# Side-chain swaps in a minibinder against a DUF5915 domain-containing protein

Target, a DUF5915 domain-containing protein from Actinomycetes (possibly a single domain of it): MASEAGATLALDLDLTPELRRAGLARDAIRLIQETRKNSGLEATDRIRLRYQPHREEAARALVEHRTLVADEVLATDCAEGTPTWPDAESFTDEPLGLTFGSAAHEVLAPGPERAPG

Starting minibinder, 74 residues: GPSSLVIYADIENDELVVEEDGRTLRIPEIEGVLQIRVRPRKVTMYIYREEERERIRKALEEFGLKPEIFVVPQ

The two are predicted to dock like this:
Amino acid sequence: MASEAGATLALDLDLTPELRRAGLARDAIRLIQETRKNSGLEATDRIRLRYQPHREEAARALVEHRTLVADEVLATDCAEGTPTWPDAESFTDEPLGLTFGSAAHEVLAPGPERAPG
Amino acid sequence: GPSSLVIYADIENDELVVEEDGRTLRIPEIEGVLQIRVRPRKVTMYIYREEERERIRKALEEFGLKPEIFVVPQ
Repeated sequence: MASEAGATLALDLDLTPELRRAGLARDAIRLIQETRKNSGLEATDRIRLRYQPHREEAARALVEHRTLVADEVLATDCAEGTPTWPDAESFTDEPLGLTFGSAAHEVLAPGPERAPG
Repeated sequence: GPSSLVIYADIENDELVVEEDGRTLRIPEIEGVLQIRVRPRKVTMYIYREEERERIRKALEEFGLKPEIFVVPQ
């Protein structure tokens, strides 16, 4: 905000609600990518994803940015809810206010174990 | 089989909440958690207070889970 002397430039560093929600979506992407890596998935593996917000702001963020999140984490089946897959892993991050559940899209039977990534 | 297992902190009430298929466990006097990871029955949890560790572990085991709890520095 430039106001006092007319020659002073000041930046408004307060986040708008929209910017906060976009940031939440990016944080969700980062956490899901970490979960993929910790589960031994390769960068190109696809997943199935469910998410459960515990706060309204997180819920709105996922409504607004679900497609971006799904595309970035290679989720071919992405919806709000609880995972029903027997091999699902879940992750709750309390600062973000979200729980994610995911399972590999195409690994339903025993097979060679993937190398840790 | 499939289950609807959710574990989270209710920060307004200082409780850890576990919900699975209509069952609810509330562990009182928990001053927050940082992160919780569930791999079907294994629960990896990062908490803030060492004195809460054994009470959480026992409650989760009695609920049928396999907890591994880490205390993080603040």

The site centred on a target strand running from Glu89 to Asp93. In the starting model, the binder's fourth strand lay alongside it, with backbone hydrogen bonds joining binder Leu34, Ile36 and Val38 to target Glu94, Thr92 and Ser90, respectively. The binder's first strand reached target Thr92, Glu94 and His54, and its N-terminal loop met target Thr82 and Thr84.

All structures were computed, and the effect of each swap was inferred from the predicted interface rather than measured. Each variant was compared with its parent, the best design up to that point.

## 1. Serine 3 to proline

Changing serine 3 to proline, in the binder's N-terminal loop, was predicted to be deleterious. Ser3 had only grazed target Thr82 and Pro83, and the variant could not be placed reliably on the target. Proline may have restricted the loop's shape, but such faint contacts explain little.

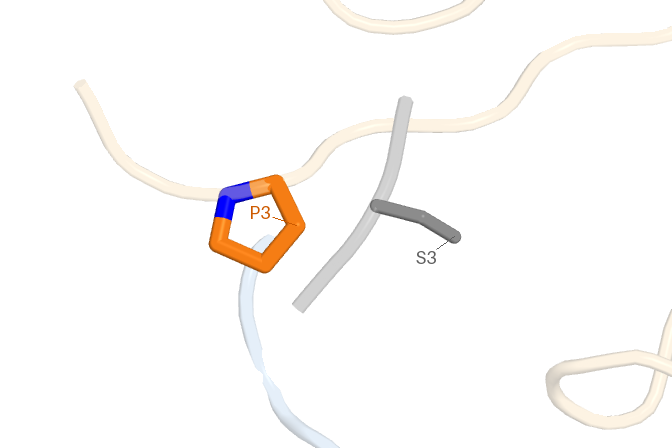
Serine 3 to proline, with no target residue near enough to draw; in all close-ups the old side chain is gray, the new one orange and target residues blue. These views use one predicted model apiece and draw its polar contacts as dashes; the discussion ignores those that don't recur across predictions.

## 2. Tyrosine 8 to phenylalanine

The swap of tyrosine 8 to phenylalanine, in the binder's first strand, was predicted to impair binding. Tyr8 had rested against target His54, whereas the variant's position was uncertain. Only the hydroxyl was removed, suggesting that an aromatic ring alone was insufficient beside this polar loop.

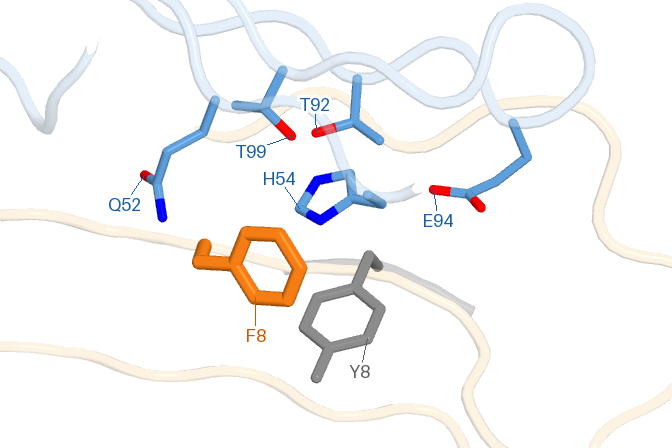
Tyrosine 8 to phenylalanine, overlaid on the parent's pose, with target Gln52, His54, Thr92, Glu94 and Thr99.

## 3. Arginine 37 to asparagine

Mutating arginine 37 to asparagine, in the binder's fourth strand, was predicted to destabilize the complex. Arg37 had lain against target Phe91, and no dependable arrangement emerged without it. Asparagine lacks both the reach and the flat, charged guanidinium group that can suit an aromatic neighbour.

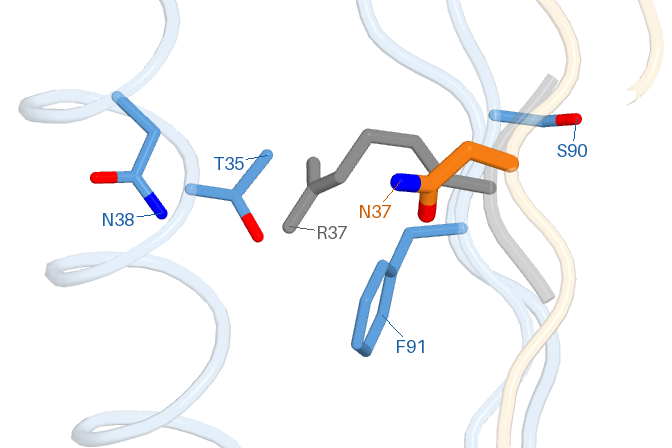
Arginine 37 to asparagine, with target Thr35, Asn38, Ser90 and Phe91.

## 4. Isoleucine 7 to arginine and isoleucine 36 to leucine

Together, isoleucine 7 to arginine and isoleucine 36 to leucine were predicted to be deleterious. Both binder residues had engaged target Thr92: Ile7 from the first strand through a hydrogen bond involving backbone, and Ile36 from the fourth through backbone pairing and packing. The variant's placement was unreliable. Each swap removed a β-branched side chain, a shape that favors strands, but their effects could not be separated.

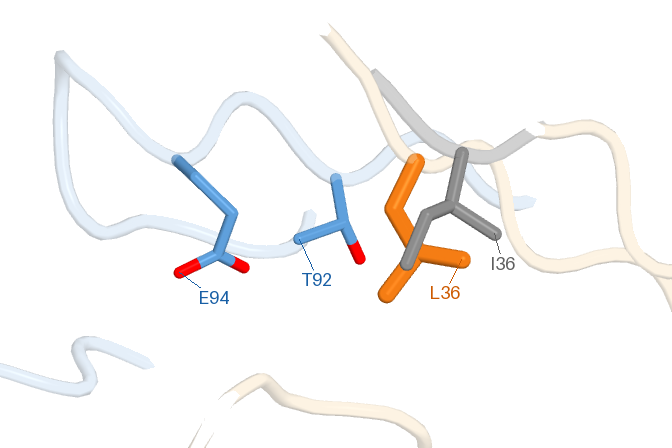
Isoleucine 36 to leucine, overlaid on the parent's pose, with target Thr92 and Glu94.

## 5. Isoleucine 36 to tryptophan

Binding was predicted to suffer when isoleucine 36 was changed to tryptophan. The parent's pairing and packing with target Thr92 gave way to a poorly defined complex. The large indole may not have fitted where the two strands met.

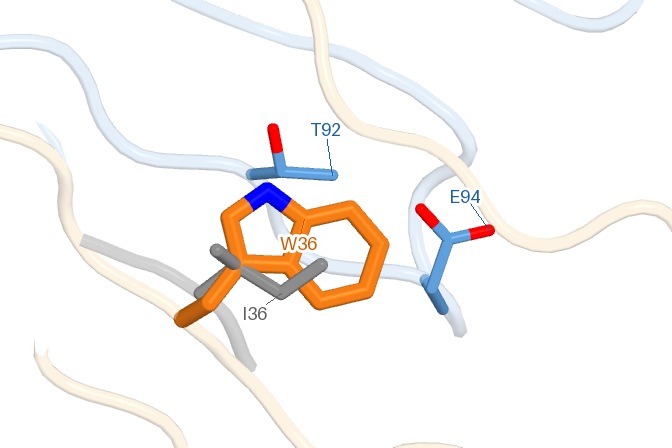
Isoleucine 36 to tryptophan, overlaid on the parent's pose, with target Thr92 and Glu94.

## 6. Isoleucine 36 to asparagine

The swap of isoleucine 36 to asparagine was predicted to destabilize the complex. The binder again lacked a trustworthy position against target Thr92. Since a small polar residue and a bulky aromatic both fared poorly, this position probably depended on isoleucine's combination of compact shape, nonpolar surface and strand preference.

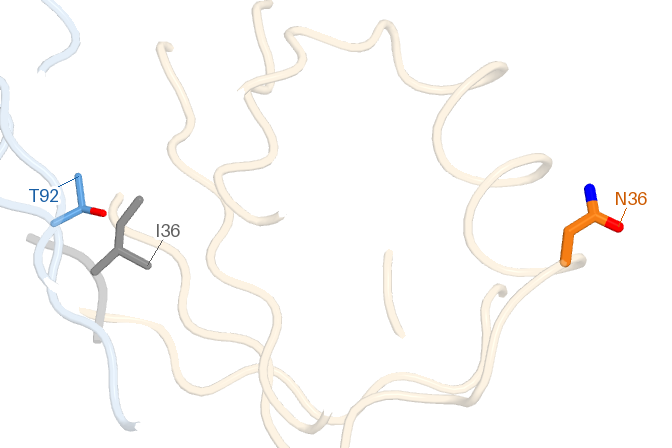
Isoleucine 36 to asparagine, overlaid on the parent's pose, with target Thr92.

## 7. Arginine 39 to lysine

Changing arginine 39 to lysine, in the binder's fourth strand, was predicted to improve binding. Arg39 had both packed and formed a salt bridge with target Glu89; Lys39 kept only the packing. Elsewhere, binder Val6 gained contact with target Gln52. The salt bridge was therefore dispensable in the model, and the benefit may have come from a small adjustment across the interface. Lys39 was carried forward.

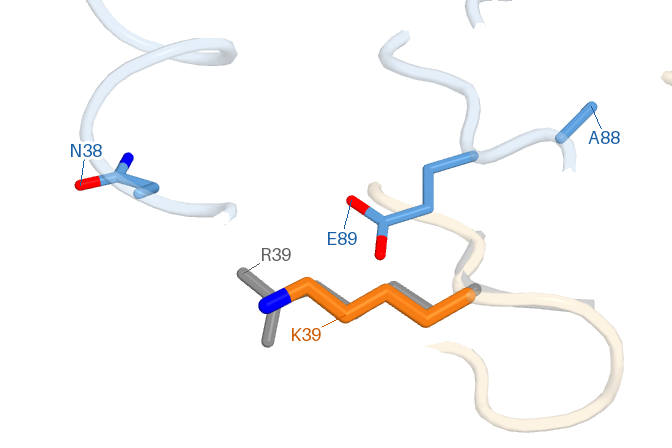
Arginine 39 to lysine, with target Asn38, Ala88 and Glu89.

## 8. Serine 4 to tyrosine

Substituting serine 4 to tyrosine, in the binder's N-terminal loop, was predicted to be strongly deleterious. Ser4 had sat against target Thr82, but the variant could not be positioned with confidence. A large ring may have crowded this meeting of two loops.

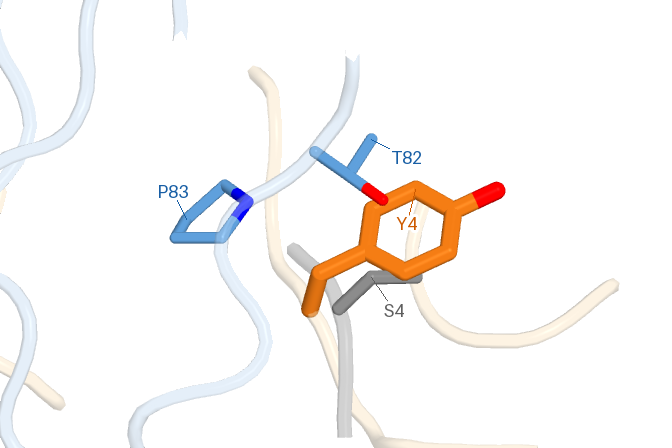
Serine 4 to tyrosine, with target Thr82 and Pro83.

## 9. Proline 40 to glutamine

The swap of proline 40 to glutamine, in the loop after the binder's fourth strand, was predicted to stabilize the complex substantially. Both side chains merely brushed target Pro86 and Ala88, so local contacts did not explain the gain. Farther away, binder Ile11 came to rest against target Arg55. Removing proline's backbone constraint may have let the binder settle more favorably. Gln40 joined Lys39 in the parent.

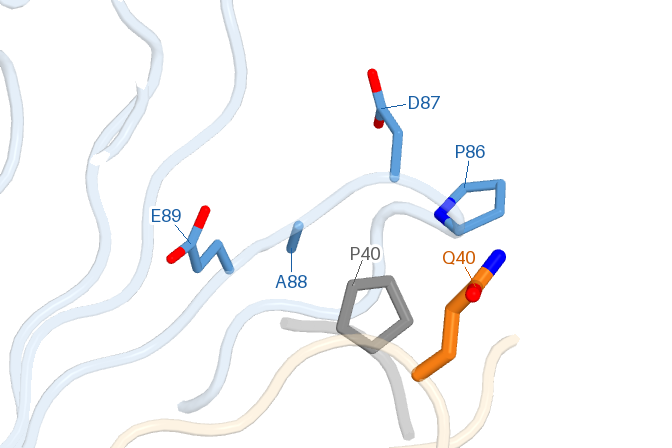
Proline 40 to glutamine, with target Pro86, Asp87, Ala88 and Glu89.

## 10. Tyrosine 8 to aspartate and leucine 34 to asparagine

Combining tyrosine 8 to aspartate with leucine 34 to asparagine was predicted to impair binding severely. Asp8 lost the contact with target His54. In the fourth strand, Asn34 retained the backbone bond to target Glu94 but not leucine's packing against Pro95. Binder Ser4, Val6 and Ile7 also lost their contacts with target Thr82, Gln52 and Thr92, respectively. Two large side chains had become small and polar, apparently loosening the binder's N-terminal region, although neither swap could be singled out.

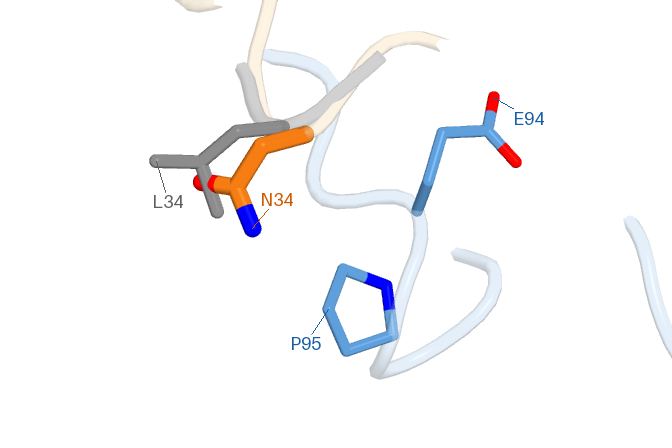
Leucine 34 to asparagine, with target Glu94 and Pro95.

## 11. Glutamine 35 to glutamate and isoleucine 36 to proline

The adjacent swaps glutamine 35 to glutamate and isoleucine 36 to proline were predicted to destabilize the complex greatly. Binder Gln35 had touched target Phe91 and hydrogen-bonded to Asp93, while Ile36 had paired with Thr92. No reliable pose remained. Either swap could have been responsible: glutamate would bring negative charge near Asp93, and proline lacks the backbone NH used in strand pairing.

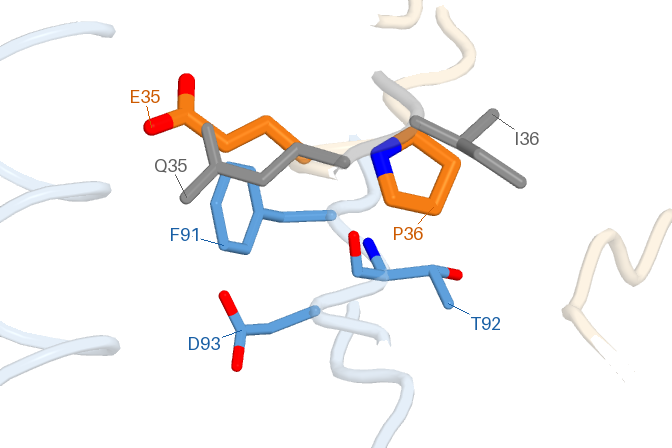
Glutamine 35 to glutamate and isoleucine 36 to proline, overlaid on the parent's pose, with target Phe91, Thr92 and Asp93.

## 12. Glutamate 19 to phenylalanine

In the binder's second strand, glutamate 19 to phenylalanine was predicted to be deleterious. Glu19 had made marginal contact with target Gln52, and Phe19 made no lasting contact at all. The ring thus added nonpolar surface without finding a partner, though so small a contact change did not clearly account for the result.

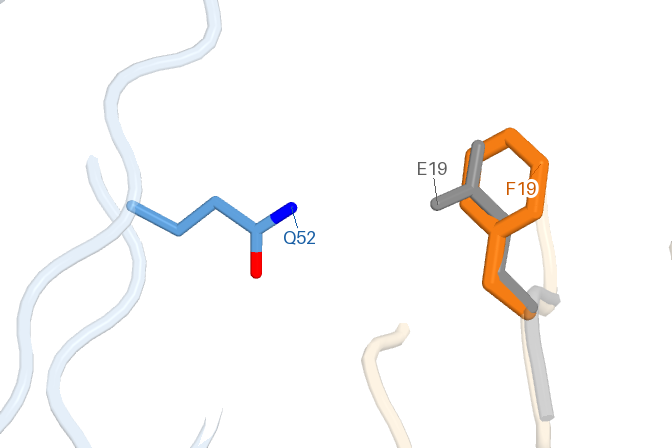
Glutamate 19 to phenylalanine, with target Gln52.

## 13. Arginine 37 to lysine

Changing arginine 37 to lysine was predicted to impair binding. Lys37 still lay against target Phe91, and binder Lys39 gained a salt bridge to target Glu89. Positive charge and a long chain were evidently not enough, which pointed to a role for the guanidinium group itself.

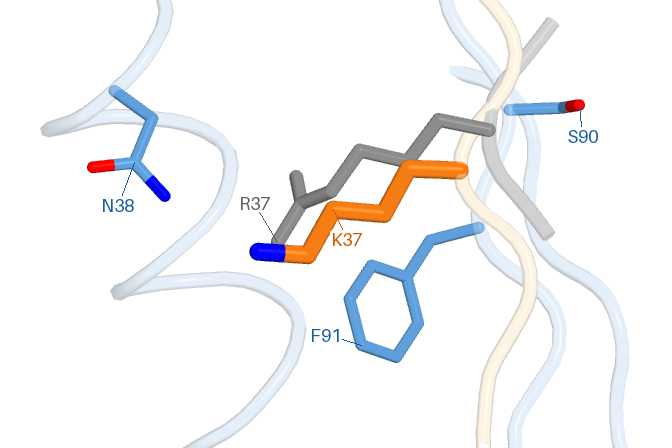
Arginine 37 to lysine, with target Asn38, Ser90 and Phe91.

## 14. Valine 38 to serine

The complex was predicted to be destabilized by valine 38 to serine, in the binder's fourth strand. The backbone bond to target Ser90 persisted, leaving no lost contact to blame. Valine's shape may have supported the strand or the binder's own packing better than serine could.

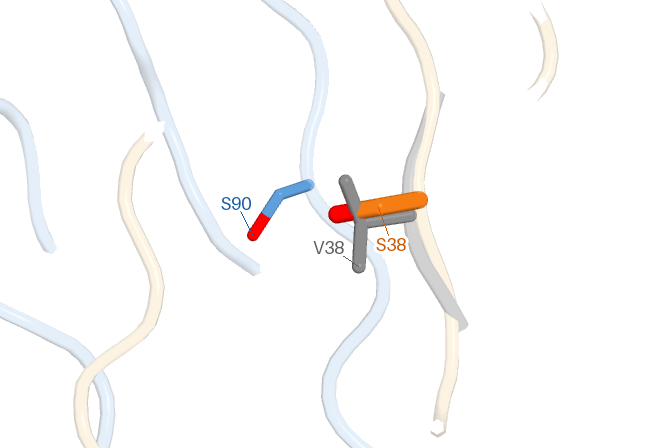
Valine 38 to serine, with target Ser90.

## 15. Isoleucine 11 to methionine

The swap of isoleucine 11 to methionine, in the loop after the binder's first strand, was predicted to be deleterious. Ile11 had nestled against target Arg55 and Glu94, whereas Met11 only skimmed them. The compact, branched side chain probably fitted their aliphatic portions better than a flexible one did.

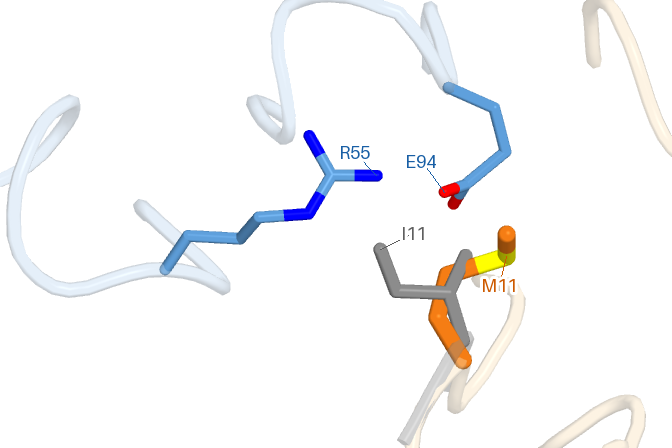
Isoleucine 11 to methionine, with target Arg55 and Glu94.

## 16. Leucine 34 to methionine and glutamine 35 to valine

Paired swaps of leucine 34 to methionine and glutamine 35 to valine were predicted to impair binding markedly. Binder Leu34 had engaged target Glu94 and Pro95, and Gln35 had engaged Phe91 and Asp93; the variant's placement was doubtful. Valine cannot offer Asp93 a side-chain hydrogen bond, and methionine may have fitted Pro95 less well, but neither was tested alone.

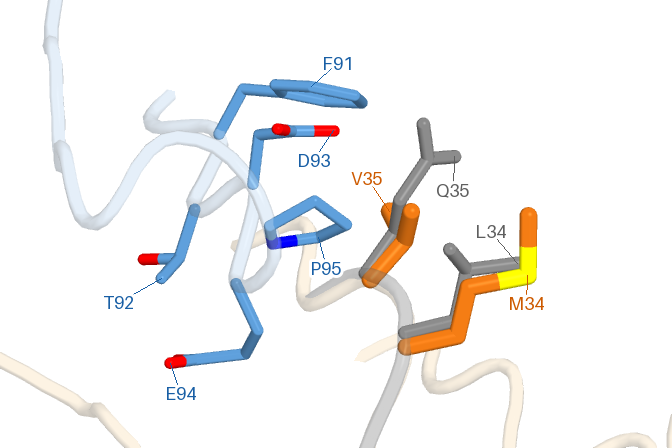
Leucine 34 to methionine and glutamine 35 to valine, with target Phe91, Thr92, Asp93, Glu94 and Pro95.

## 17. Isoleucine 11 to tyrosine and valine 38 to isoleucine

Introducing isoleucine 11 to tyrosine alongside valine 38 to isoleucine was predicted to be highly deleterious. Tyr11 kept the packing against target Arg55 and Glu94 and added hydrogen bonds to both, including to the Glu94 backbone. Ile38 remained paired with target Ser90. These contacts did not explain the decline; either larger side chain might have strained the fit.

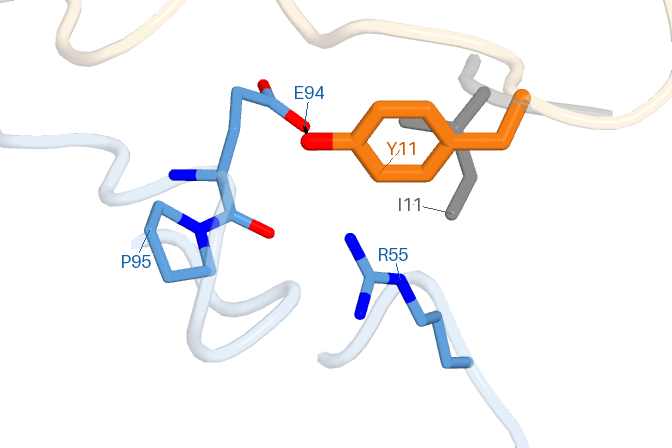
Isoleucine 11 to tyrosine, with target Arg55, Glu94 and Pro95.

## 18. Arginine 37 to methionine and glutamine 40 to methionine

A large destabilization was predicted for arginine 37 to methionine combined with glutamine 40 to methionine. Met37 preserved contact with target Phe91, Met40 stayed at the fringe of Pro86 and Ala88, and binder Lys39 gained a salt bridge to target Glu89. The outcome agreed with a preference for arginine at position 37, though the contacts offered no explanation and Met40 may have contributed.

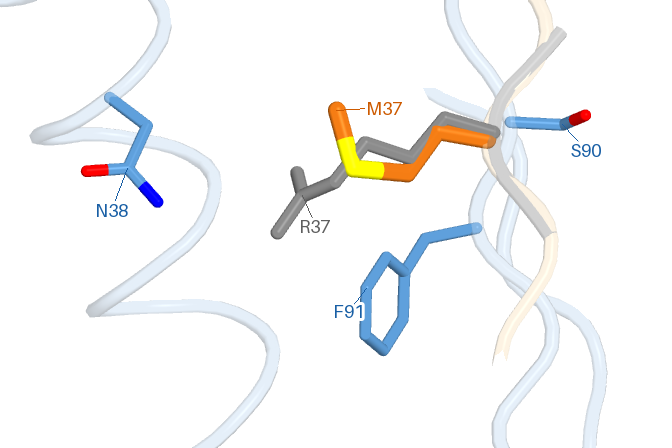
Arginine 37 to methionine, with target Asn38, Ser90 and Phe91.

## 19. Glutamate 15 to glutamine and leucine 25 to arginine

Together, glutamate 15 to glutamine and leucine 25 to arginine were predicted to be beneficial. These positions, in the binder's second and third strands, had no persistent target contact before or after. Binder Val6 exchanged target Gln52 for Pro83, and Ile11 lost contact with target Arg55. Both swaps made the binder less negative, which might suit the acidic site, but the effect appeared indirect and could not be assigned to either. Both were kept.

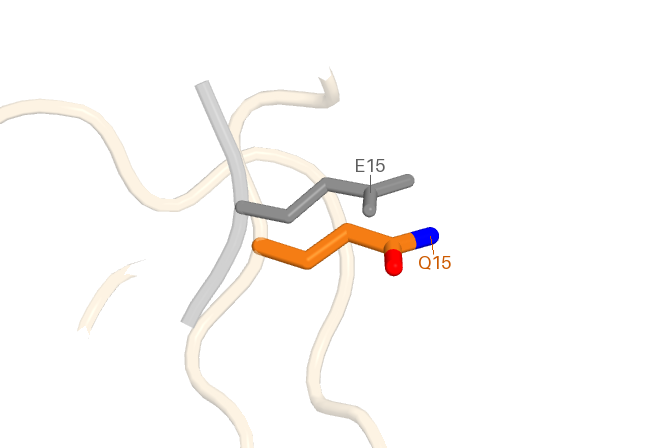
Glutamate 15 to glutamine, with no target residue near enough to draw.

## Final design and the target's preferences

Variant 19 was the best overall, carrying Gln15, Arg25, Lys39 and Gln40: GPSSLVIYADIENDQLVVEEDGRTRRIPEIEGVLQIRVKQRKVTMYIYREEERERIRKALEEFGLKPEIFVVPQ

Its interface was modelled with confidence and was predicted to be far better than the starting one. Binder Arg37, although never replaced, now formed a salt bridge with target Glu89 and a hydrogen bond with Thr35 in a target helix, while still lying against Phe91.

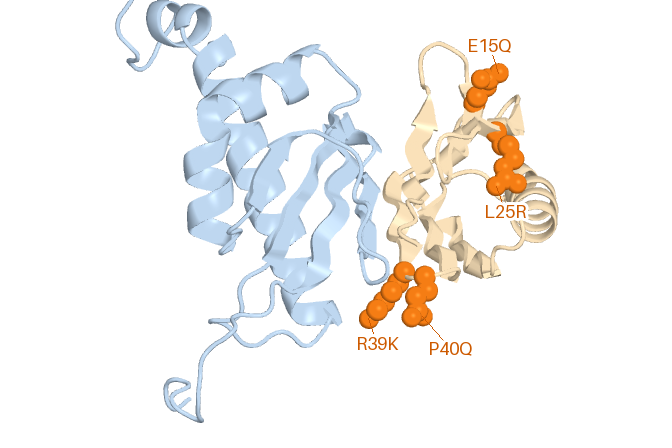
The final complex, with the target pale blue, the binder pale orange and side chains that differ from the start as orange spheres.

The predictions favored an intact binder strand paired through positions 34, 36 and 38 with target Glu94, Thr92 and Ser90. Isoleucine was preferred at 36, arginine at 37 beside target Phe91 and Glu89, valine at 38, and lysine at 39. Leu34 against target Pro95, Gln35 bonded to Asp93 and Ile7 at Thr92 also appeared worth keeping, though they were changed only in pairs. Around this strand, the models favored tyrosine at 8 against target His54, compact isoleucine at 11 against Glu94, serines at 3 and 4, and glutamine over proline at 40. A less negative binder surface may also help.

The predictions argued against aromatic bulk at binder positions 4, 19 and 36, small polar residues at 36 and 38, and proline at 3 or, probably, within the paired strand. Extra hydrogen bonds and salt bridges were not, by themselves, a sign of better predicted binding.